Mutating an antibody Fv against ribosomal protein eL18

The binder covers a surface of large ribosomal subunit protein eL18 made of helices, short stretches of strand and loops, where hydrophobic side chains lie among charged and polar ones. All structures here are predicted, and the outcomes are computed from their interfaces rather than measured.

Target sequence: MKRTGSTNSHLRKLISLLKKQERPLWHAVAEELEGPSRKRPHVNLYKIDKYTNDGDIVVVPGKVLGIGKLSHKVTVIALDFSASALNKIRKSGSNALPLTEGINAINKGATVRLMKG

Starting antibody Fv: VH: EVQLVQSGAEVKKPGASVKVSCKASGYNVLIYSMHWVRQAPGQGLEWIGGIYLLFDEIKYRQKFQGRVTMTADTSTSTVYMELSSLRSEDTAVYYCARIVGYFLFSSSPSGFAVWGQGTLVTVSS VL: DVQVTQSPSSLSASVGDRVTITCRSSQSLLNSYGLNALSWYLHKPGKAPQLLIYEADFRASGVPDRFSGSGSGTDFTLTISSLQPEDFATYYCMQGLEYPYTFGQGTKVEIK

The two are predicted to dock like this:
Amino acid sequence: MKRTGSTNSHLRKLISLLKKQERPLWHAVAEELEGPSRKRPHVNLYKIDKYTNDGDIVVVPGKVLGIGKLSHKVTVIALDFSASALNKIRKSGSNALPLTEGINAINKGATVRLMKG
Amino acid sequence: EVQLVQSGAEVKKPGASVKVSCKASGYNVLIYSMHWVRQAPGQGLEWIGGIYLLFDEIKYRQKFQGRVTMTADTSTSTVYMELSSLRSEDTAVYYCARIVGYFLFSSSPSGFAVWGQGTLVTVSS
Amino acid sequence: DVQVTQSPSSLSASVGDRVTITCRSSQSLLNSYGLNALSWYLHKPGKAPQLLIYEADFRASGVPDRFSGSGSGTDFTLTISSLQPEDFATYYCMQGLEYPYTFGQGTKVEIK
């Protein structure tokens, strides 16, 4: 299926990999990424902080933005990060991972939250 | 644990080819790019090229373009580097190396965190 | 091609000394994420290179605290705060911003 606003061959190959995963989480992520880029979620750190607890894993099928801070340690897996977000996550002792590494890190039964806004 | 194990030392004549293997274990070889670096006697480190299987991306340093081929067998988690038309100046220790695990979308490597043990290739008449 | 140049080419030092090595790039290594595509390696004869620092200032796993990296853009420094016997080696910086990836010429750290 062709989606408006996506011509990136890397993105298409990432979507194909996500669809091959067994966990429904990755199929949901693939669905979000197939849509137009303007409709992908942009999630600021203050939202992640509000809806997570220490040790949680969160997946964002879009971009993580740098407004706010993280008051506890989380693992944030996303399509993309702003420079500000990436820097703040790393300095807080939290983890920022690309989606490809997230597949490797959480497919073994980990409990994760999908955040879309 | 993450490991890269390379094939053994090779002695070749000028004009021949060599194929060095790098077997990965402890991670999915599709997800991280694999690179080849060599060191000739008395010289520094030289990047040869890299392969990123997920994206079907292969890059070679221009001086090796046309003489080097990088391939993989995902069923055995093995990456190969073949260098043809060997010359005496190709005598070197050849290393495979995997990038750091914090890869973002960019193809730019953050650094090479895991290295194979090295393969000595000697080219002599 | 992006060139990186190290200084000095070699140095002599004693155990306990503070050592600094510089790496200068022909163009900025700052990427679109605000990270510098610059890494540092330790290399001993007969052994594979060992990653010390990546993205200019992040210490790799298992690397002792005496190693630190600094700098941004074109000028970078590796610092060893108190040199240990196992630190006598050749050190390389590498730029990973764009192909071909390039290493500095190396800095040999020798026992005084």

Numbering runs sequentially along each chain, and binder residues are marked heavy or light. At the start, heavy CDR-H1 meets target T100 and E101, CDR-H2 meets target H10, K13 and L17, and CDR-H3 meets target L79 and D80. The light chain reaches target D80, L86 and R90. Each candidate is made from and compared with the baseline, the best design so far.

Will heavy F55->Y/light F58->R let the binder engage the target more strongly? Yes, far more strongly in the prediction, and both mutations enter the baseline. In CDR-H2, heavy Y55 keeps the packing against target H10 and the backbone hydrogen bond to target K13, and now also rests against that lysine. In CDR-L2, light R58 lies against target R90 as the phenylalanine does, despite bringing two positive charges together. These contacts do not readily explain so large a gain.

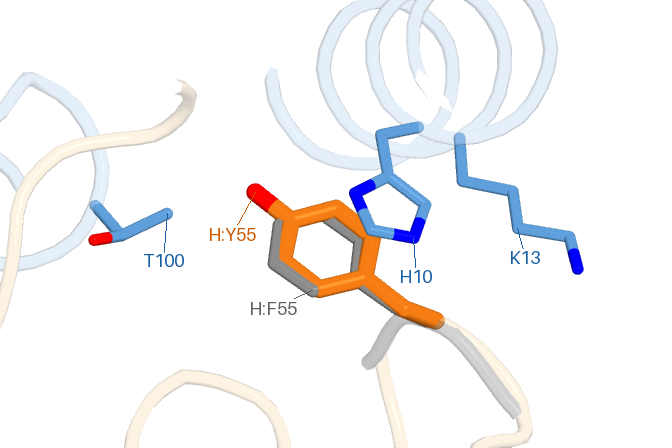
Heavy F55->Y beside target H10, K13 and T100, with the old side chain gray, the new one orange and target residues blue. Throughout, dashed lines are the polar contacts of just the one model drawn; the text follows the consensus of the predictions, so the two can differ.

Would the heavy I31->V/light R58->Y variant outcompete the baseline? No, it is predicted to lose by a wide margin. The smaller heavy V31 in CDR-H1 still touches target T100, while light Y58 gives up the contact with target R90. Either mutation could be responsible.

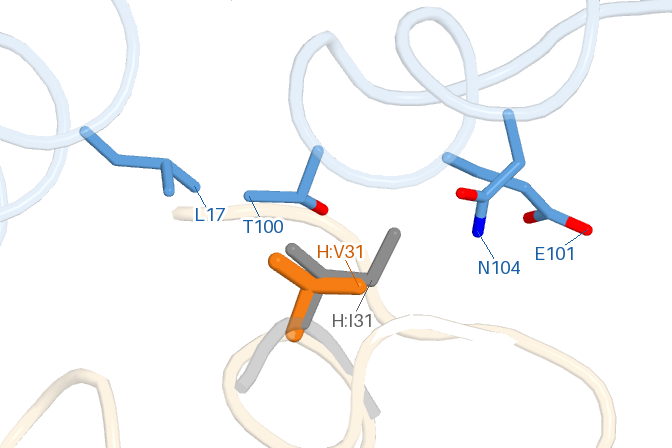
Heavy I31->V beside target L17, T100, E101 and N104.

Would heavy V29->F/I31->T/Y102->L make the binder better? Probably not; predicted binding looks unchanged, so the baseline stays. Heavy T31 keeps the target T100 contact and adds a hydrogen bond to target N104, which also gains a backbone bond with heavy N28. Heavy position 29 has no stable contact either way, and heavy 102 in CDR-H3 remains marginal. Heavy F105 loses its packing against target T7 and D80, which may offset the gains.

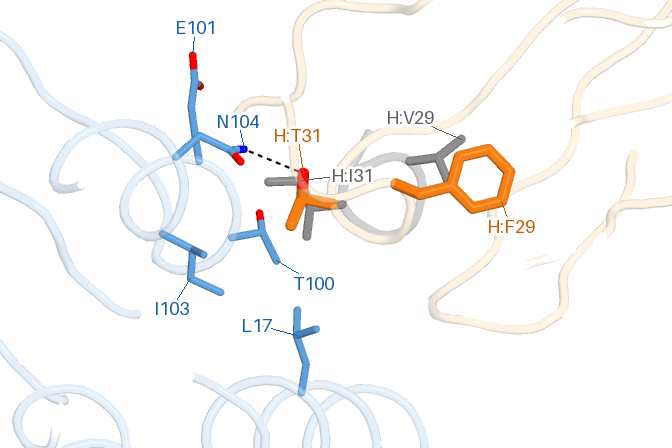
Heavy I31->T/V29->F beside target T100, E101 and N104.

Does heavy L30->I/Y32->F/E57->R weaken binding? Yes, the predicted loss is large. In the baseline, heavy L30 grazes target L17, heavy Y32 rests on target E101, and heavy E57 hydrogen-bonds to target H10. The candidate cannot be placed reliably, so its contacts are unknown. An arginine replacing an acid near target H10 and the positive K13 is one plausible cause.

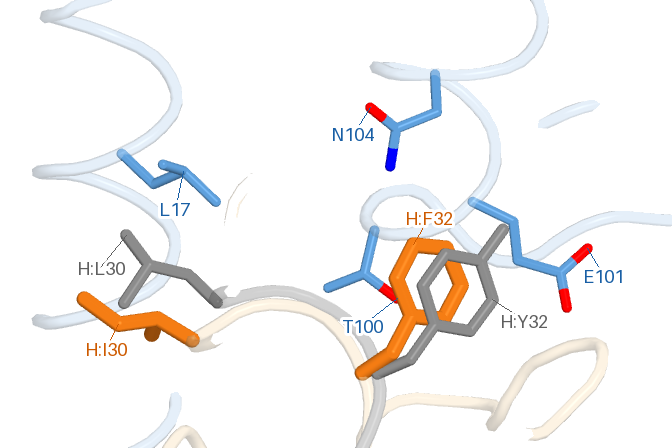
Heavy Y32->F/L30->I beside target L17, T100, E101 and N104.

Will heavy Y32->H/V100->R give stronger engagement? No, modelled binding is weaker. Heavy H32 stays against target E101 and adds a hydrogen bond, while heavy R100 in CDR-H3, like the valine, only skims that acid. Elsewhere, heavy F103 gains target A96 and light D57 forms a salt bridge with target R90, but heavy L104 and F105 lose target H10 and T7, respectively. The new contacts apparently fail to repay the cost.

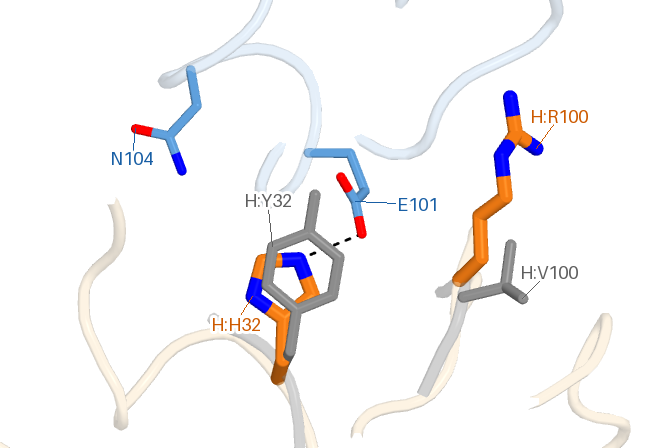
Heavy Y32->H/V100->R beside target E101 and N104.

Would the heavy I31->T/Y55->F variant outcompete the baseline? Plausibly not; they are predicted to be evenly matched, and neither mutation is kept. Heavy T31 and N28 again bond to target N104, and heavy Y32 gains a hydrogen bond to target E101. Heavy F55 makes the same contacts as the tyrosine, suggesting that the ring matters more than its hydroxyl.

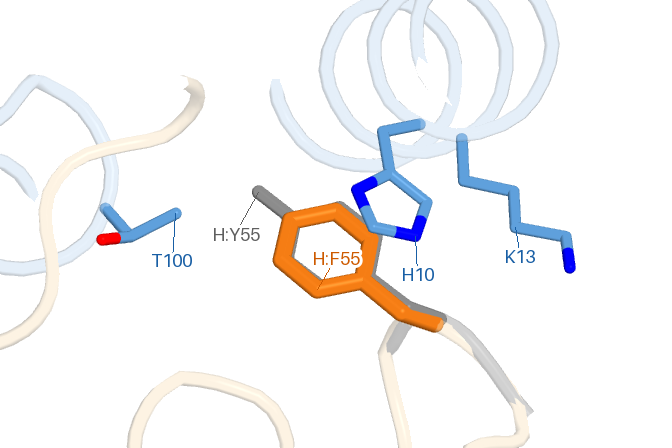
Heavy Y55->F beside target H10, K13 and T100.

Would heavy I31->T/heavy V100->G/light Y99->F make the binder better? Probably, yes: predicted binding improves, and all three join the baseline. Heavy T31 and N28 bond to target N104. Heavy G100 still hardly reaches target E101, but neighboring heavy G101 gains a backbone hydrogen bond to it, perhaps because glycine lets the loop settle differently. Light D57 gains a salt bridge with target R90, while heavy F103, L104 and F105 lose some packing. Light position 99, in CDR-L3, has no lasting contact before or after. Since the threonine brings no net gain in earlier candidates, its companions probably contribute, though none is tested alone.

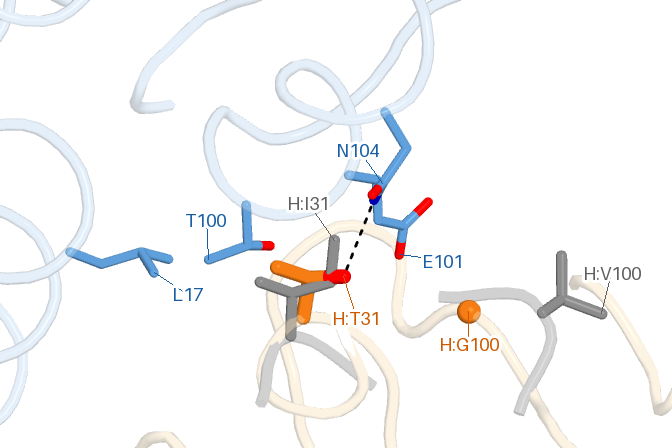
Heavy I31->T/V100->G beside target L17, T100, E101 and N104.

Does heavy Y32->H/light L35->V weaken binding? Yes, it is predicted to. Heavy H32 still rests on target E101, but in CDR-L1 the leucine's packing against target L86 fades to a glancing touch. Valine may be too short to reach. The histidine is also suspect, since both candidates carrying it fare worse.

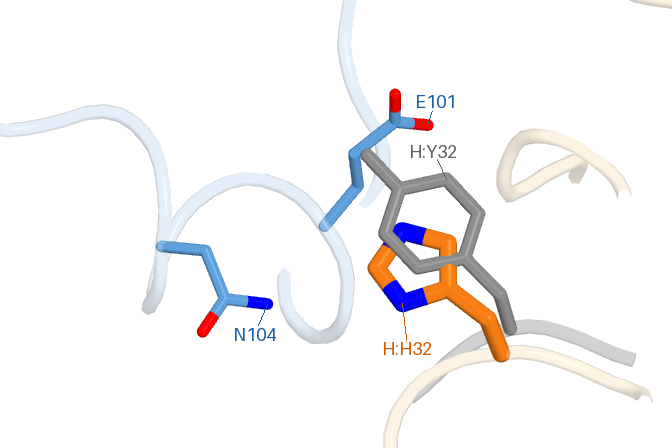
Heavy Y32->H beside target E101 and N104.

Will heavy N28->I/Y55->F let the binder hold the target more strongly? No, about as strongly in the model, so the baseline stands. Heavy I28 keeps the backbone hydrogen bond to target N104, a kind of bond that need not depend on the side chain. Heavy F55 preserves the packing against target H10 and K13.

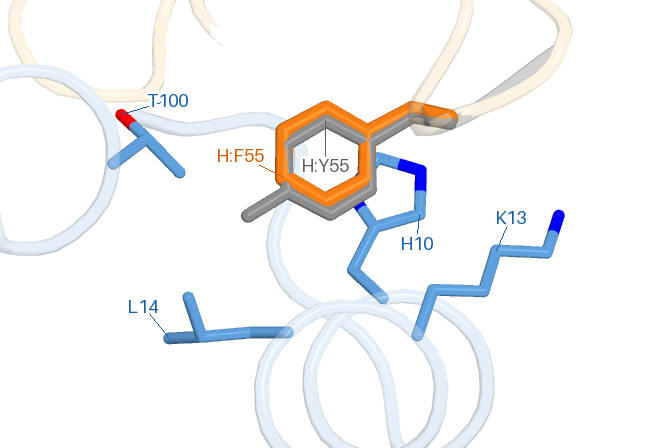
Heavy Y55->F beside target H10, K13, L14 and T100.

Would the heavy Y52->G/Y55->K/E57->L variant outcompete the baseline? No, it is expected to lose heavily. These CDR-H2 mutations replace, in order, a hydrogen-bond partner of target T100, the ring against target H10 and K13, and a hydrogen-bond partner of target H10. No dependable pose emerges. Losing those groups while putting a lysine beside target K13 plausibly undermines the loop's grip.

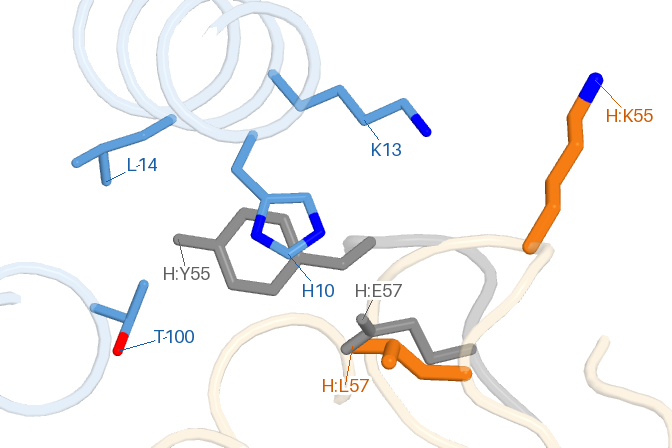
Heavy Y55->K/E57->L, laid onto the earlier design's pose, beside target H10, K13, L14 and T100.

Would heavy T31->I/Y55->F make the binder better? Probably not; its predicted binding is worse. Heavy I31 touches target T100 but has no hydroxyl for target N104. The backbone bonds of heavy N28 and G101 and the light D57 salt bridge also disappear. Heavy F55 keeps its packing, adds a backbone bond to target K13 and appears tolerated in other candidates, so losing the threonine is the likelier cause in this baseline.

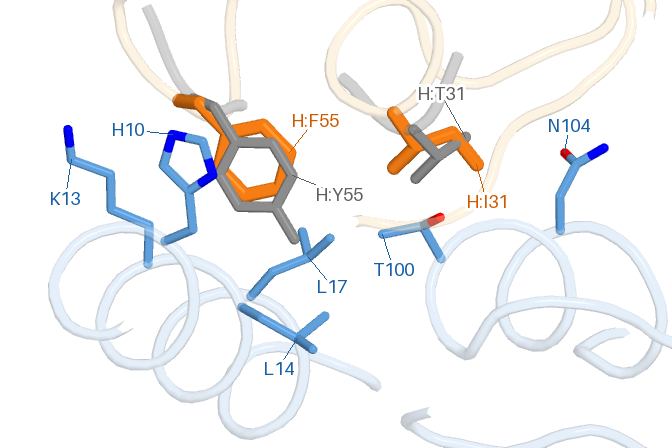
Heavy T31->I/Y55->F beside target H10, K13, T100 and N104.

Does heavy N28->I/heavy Y55->F/light E98->S weaken binding? No, computed binding looks unaffected, and the baseline is retained. Both heavy positions keep their contacts, and light position 98 in CDR-L3 has no consistent partner with either side chain. Light E55 adds packing against target R90 without evident benefit.

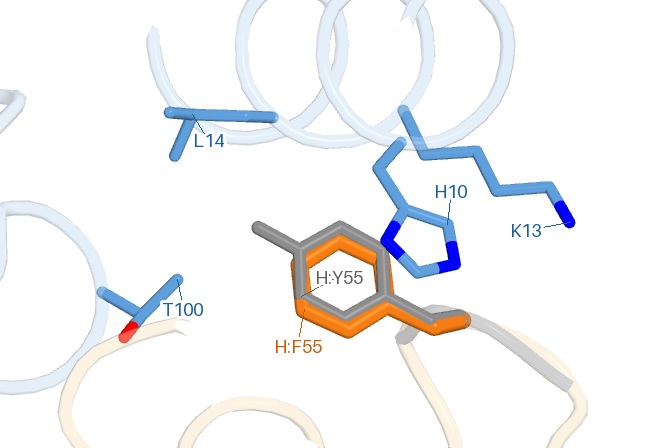
Heavy Y55->F with target H10, K13, L14 and T100.

Will heavy Y55->Q/light R58->V give stronger engagement? No, it is predicted to be far weaker. In the baseline, heavy Y55 lies against target H10 and K13, while light R58 only brushes target R90, S94 and N95. The candidate has no trustworthy pose. Loss of the aromatic ring is a reasonable explanation, but the earlier candidate that replaces light R58 also falls sharply.

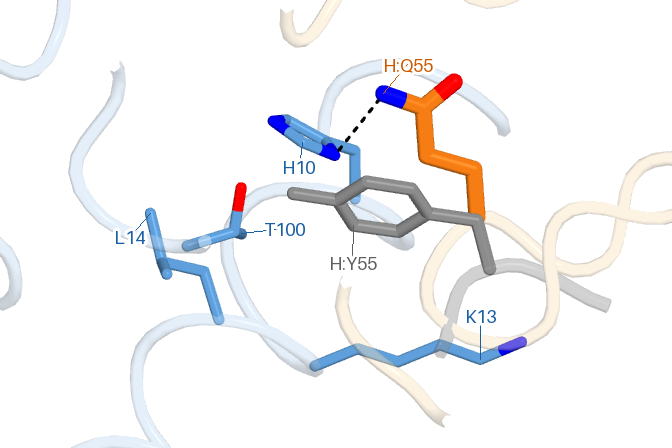
Heavy Y55->Q beside target H10, K13, L14 and T100.

Would the heavy T31->Y/light Y33->R/light L35->Q variant outcompete the baseline? No, the prediction puts it far behind. In the baseline, light Y33 hydrogen-bonds to target D80 and joins light L35 against target L86, while heavy T31 meets target T100 and N104. The new contacts cannot be modelled with confidence. Charged and polar replacements probably suit the target leucine poorly, and a tyrosine may crowd the threonine's site.

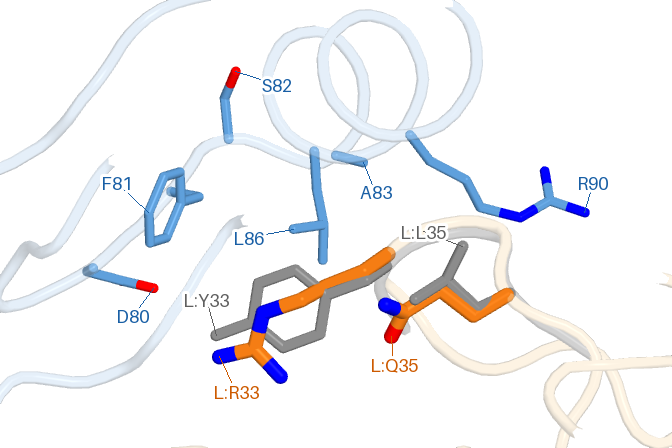
Light Y33->R/L35->Q, laid onto the earlier design's pose, beside target D80, A83, L86 and R90.

Would heavy E57->V/heavy F103->Y/light D57->S make the binder better? Probably not; it looks far worse in the model. Heavy V57 loses the hydrogen bond to target H10, and light S57 loses the salt bridge with target R90. Heavy F103 nestles against target L79, F81 and P98, whereas the tyrosine keeps only the proline, perhaps because its hydroxyl suits this nonpolar patch poorly. All three losses may contribute.

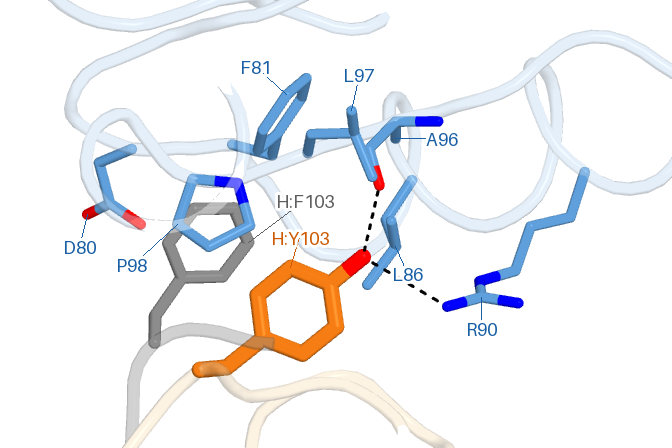
Heavy F103->Y beside target F81, L86, A96 and P98.

Does heavy Y32->N/heavy L54->D/light E55->D weaken binding? Yes, severely, according to the prediction. In the baseline, heavy Y32 covers target E101, heavy L54 lies against target K13 and L17, and light E55 forms a salt bridge with target R90. Without a reliable pose, the reasons are inferred: asparagine offers less surface than a ring, an acid is a poor partner for leucine, and a shorter acid may not reach the arginine.

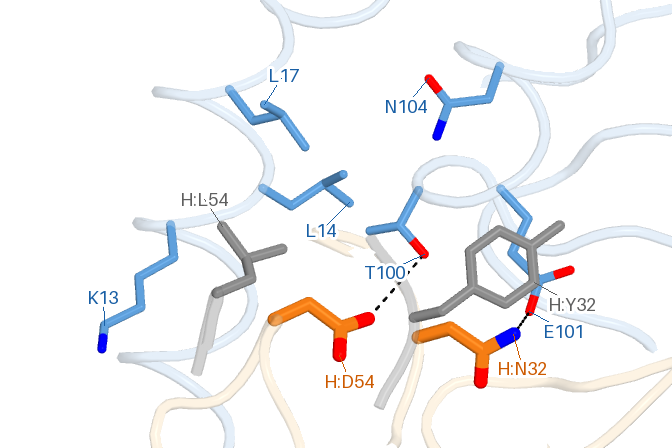
Heavy L54->D/Y32->N beside target K13, L17, T100 and E101.

The best design overall carries heavy I31->T/F55->Y/V100->G and light F58->R/Y99->F. It is predicted to bind far better than the start, with a confidently modelled interface.

Its sequence: VH: EVQLVQSGAEVKKPGASVKVSCKASGYNVLTYSMHWVRQAPGQGLEWIGGIYLLYDEIKYRQKFQGRVTMTADTSTSTVYMELSSLRSEDTAVYYCARIGGYFLFSSSPSGFAVWGQGTLVTVSS VL: DVQVTQSPSSLSASVGDRVTITCRSSQSLLNSYGLNALSWYLHKPGKAPQLLIYEADRRASGVPDRFSGSGSGTDFTLTISSLQPEDFATYYCMQGLEFPYTFGQGTKVEIK

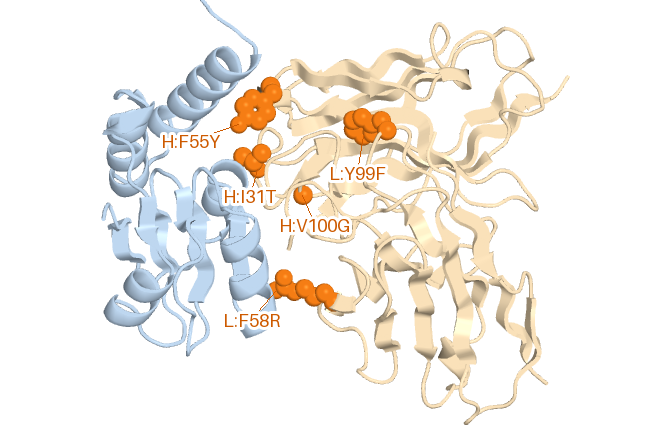
The whole final complex, with the target pale blue, the binder pale orange and side chains that differ from the start as orange spheres.

The predictions favor a binder that combines nonpolar packing with well-matched polar partners. Against target H10, K13 and L17, they favor hydrophobic heavy L54, tyrosine or phenylalanine at heavy 55, and acidic heavy D56 and E57. Along target T100, E101 and N104, they favor a small hydroxyl-bearing threonine at heavy 31, tyrosines at heavy 32 and 52, and glycines at heavy 100 and 101. Heavy F103 suits the patch of target L79, F81 and P98, light Y33 and L35 cover target L86, and acidic light E55 and D57 pair with target R90. Light R58 also seems worth keeping, although its contacts do not show why.

Heavy 28 and light 98 appear tolerant of change. The predictions disfavor replacing packing residues with charged or polar ones, shortening side chains that must reach the target, and removing the acids facing target H10 and R90. Because every candidate combines mutations, these preferences for single positions remain inferences.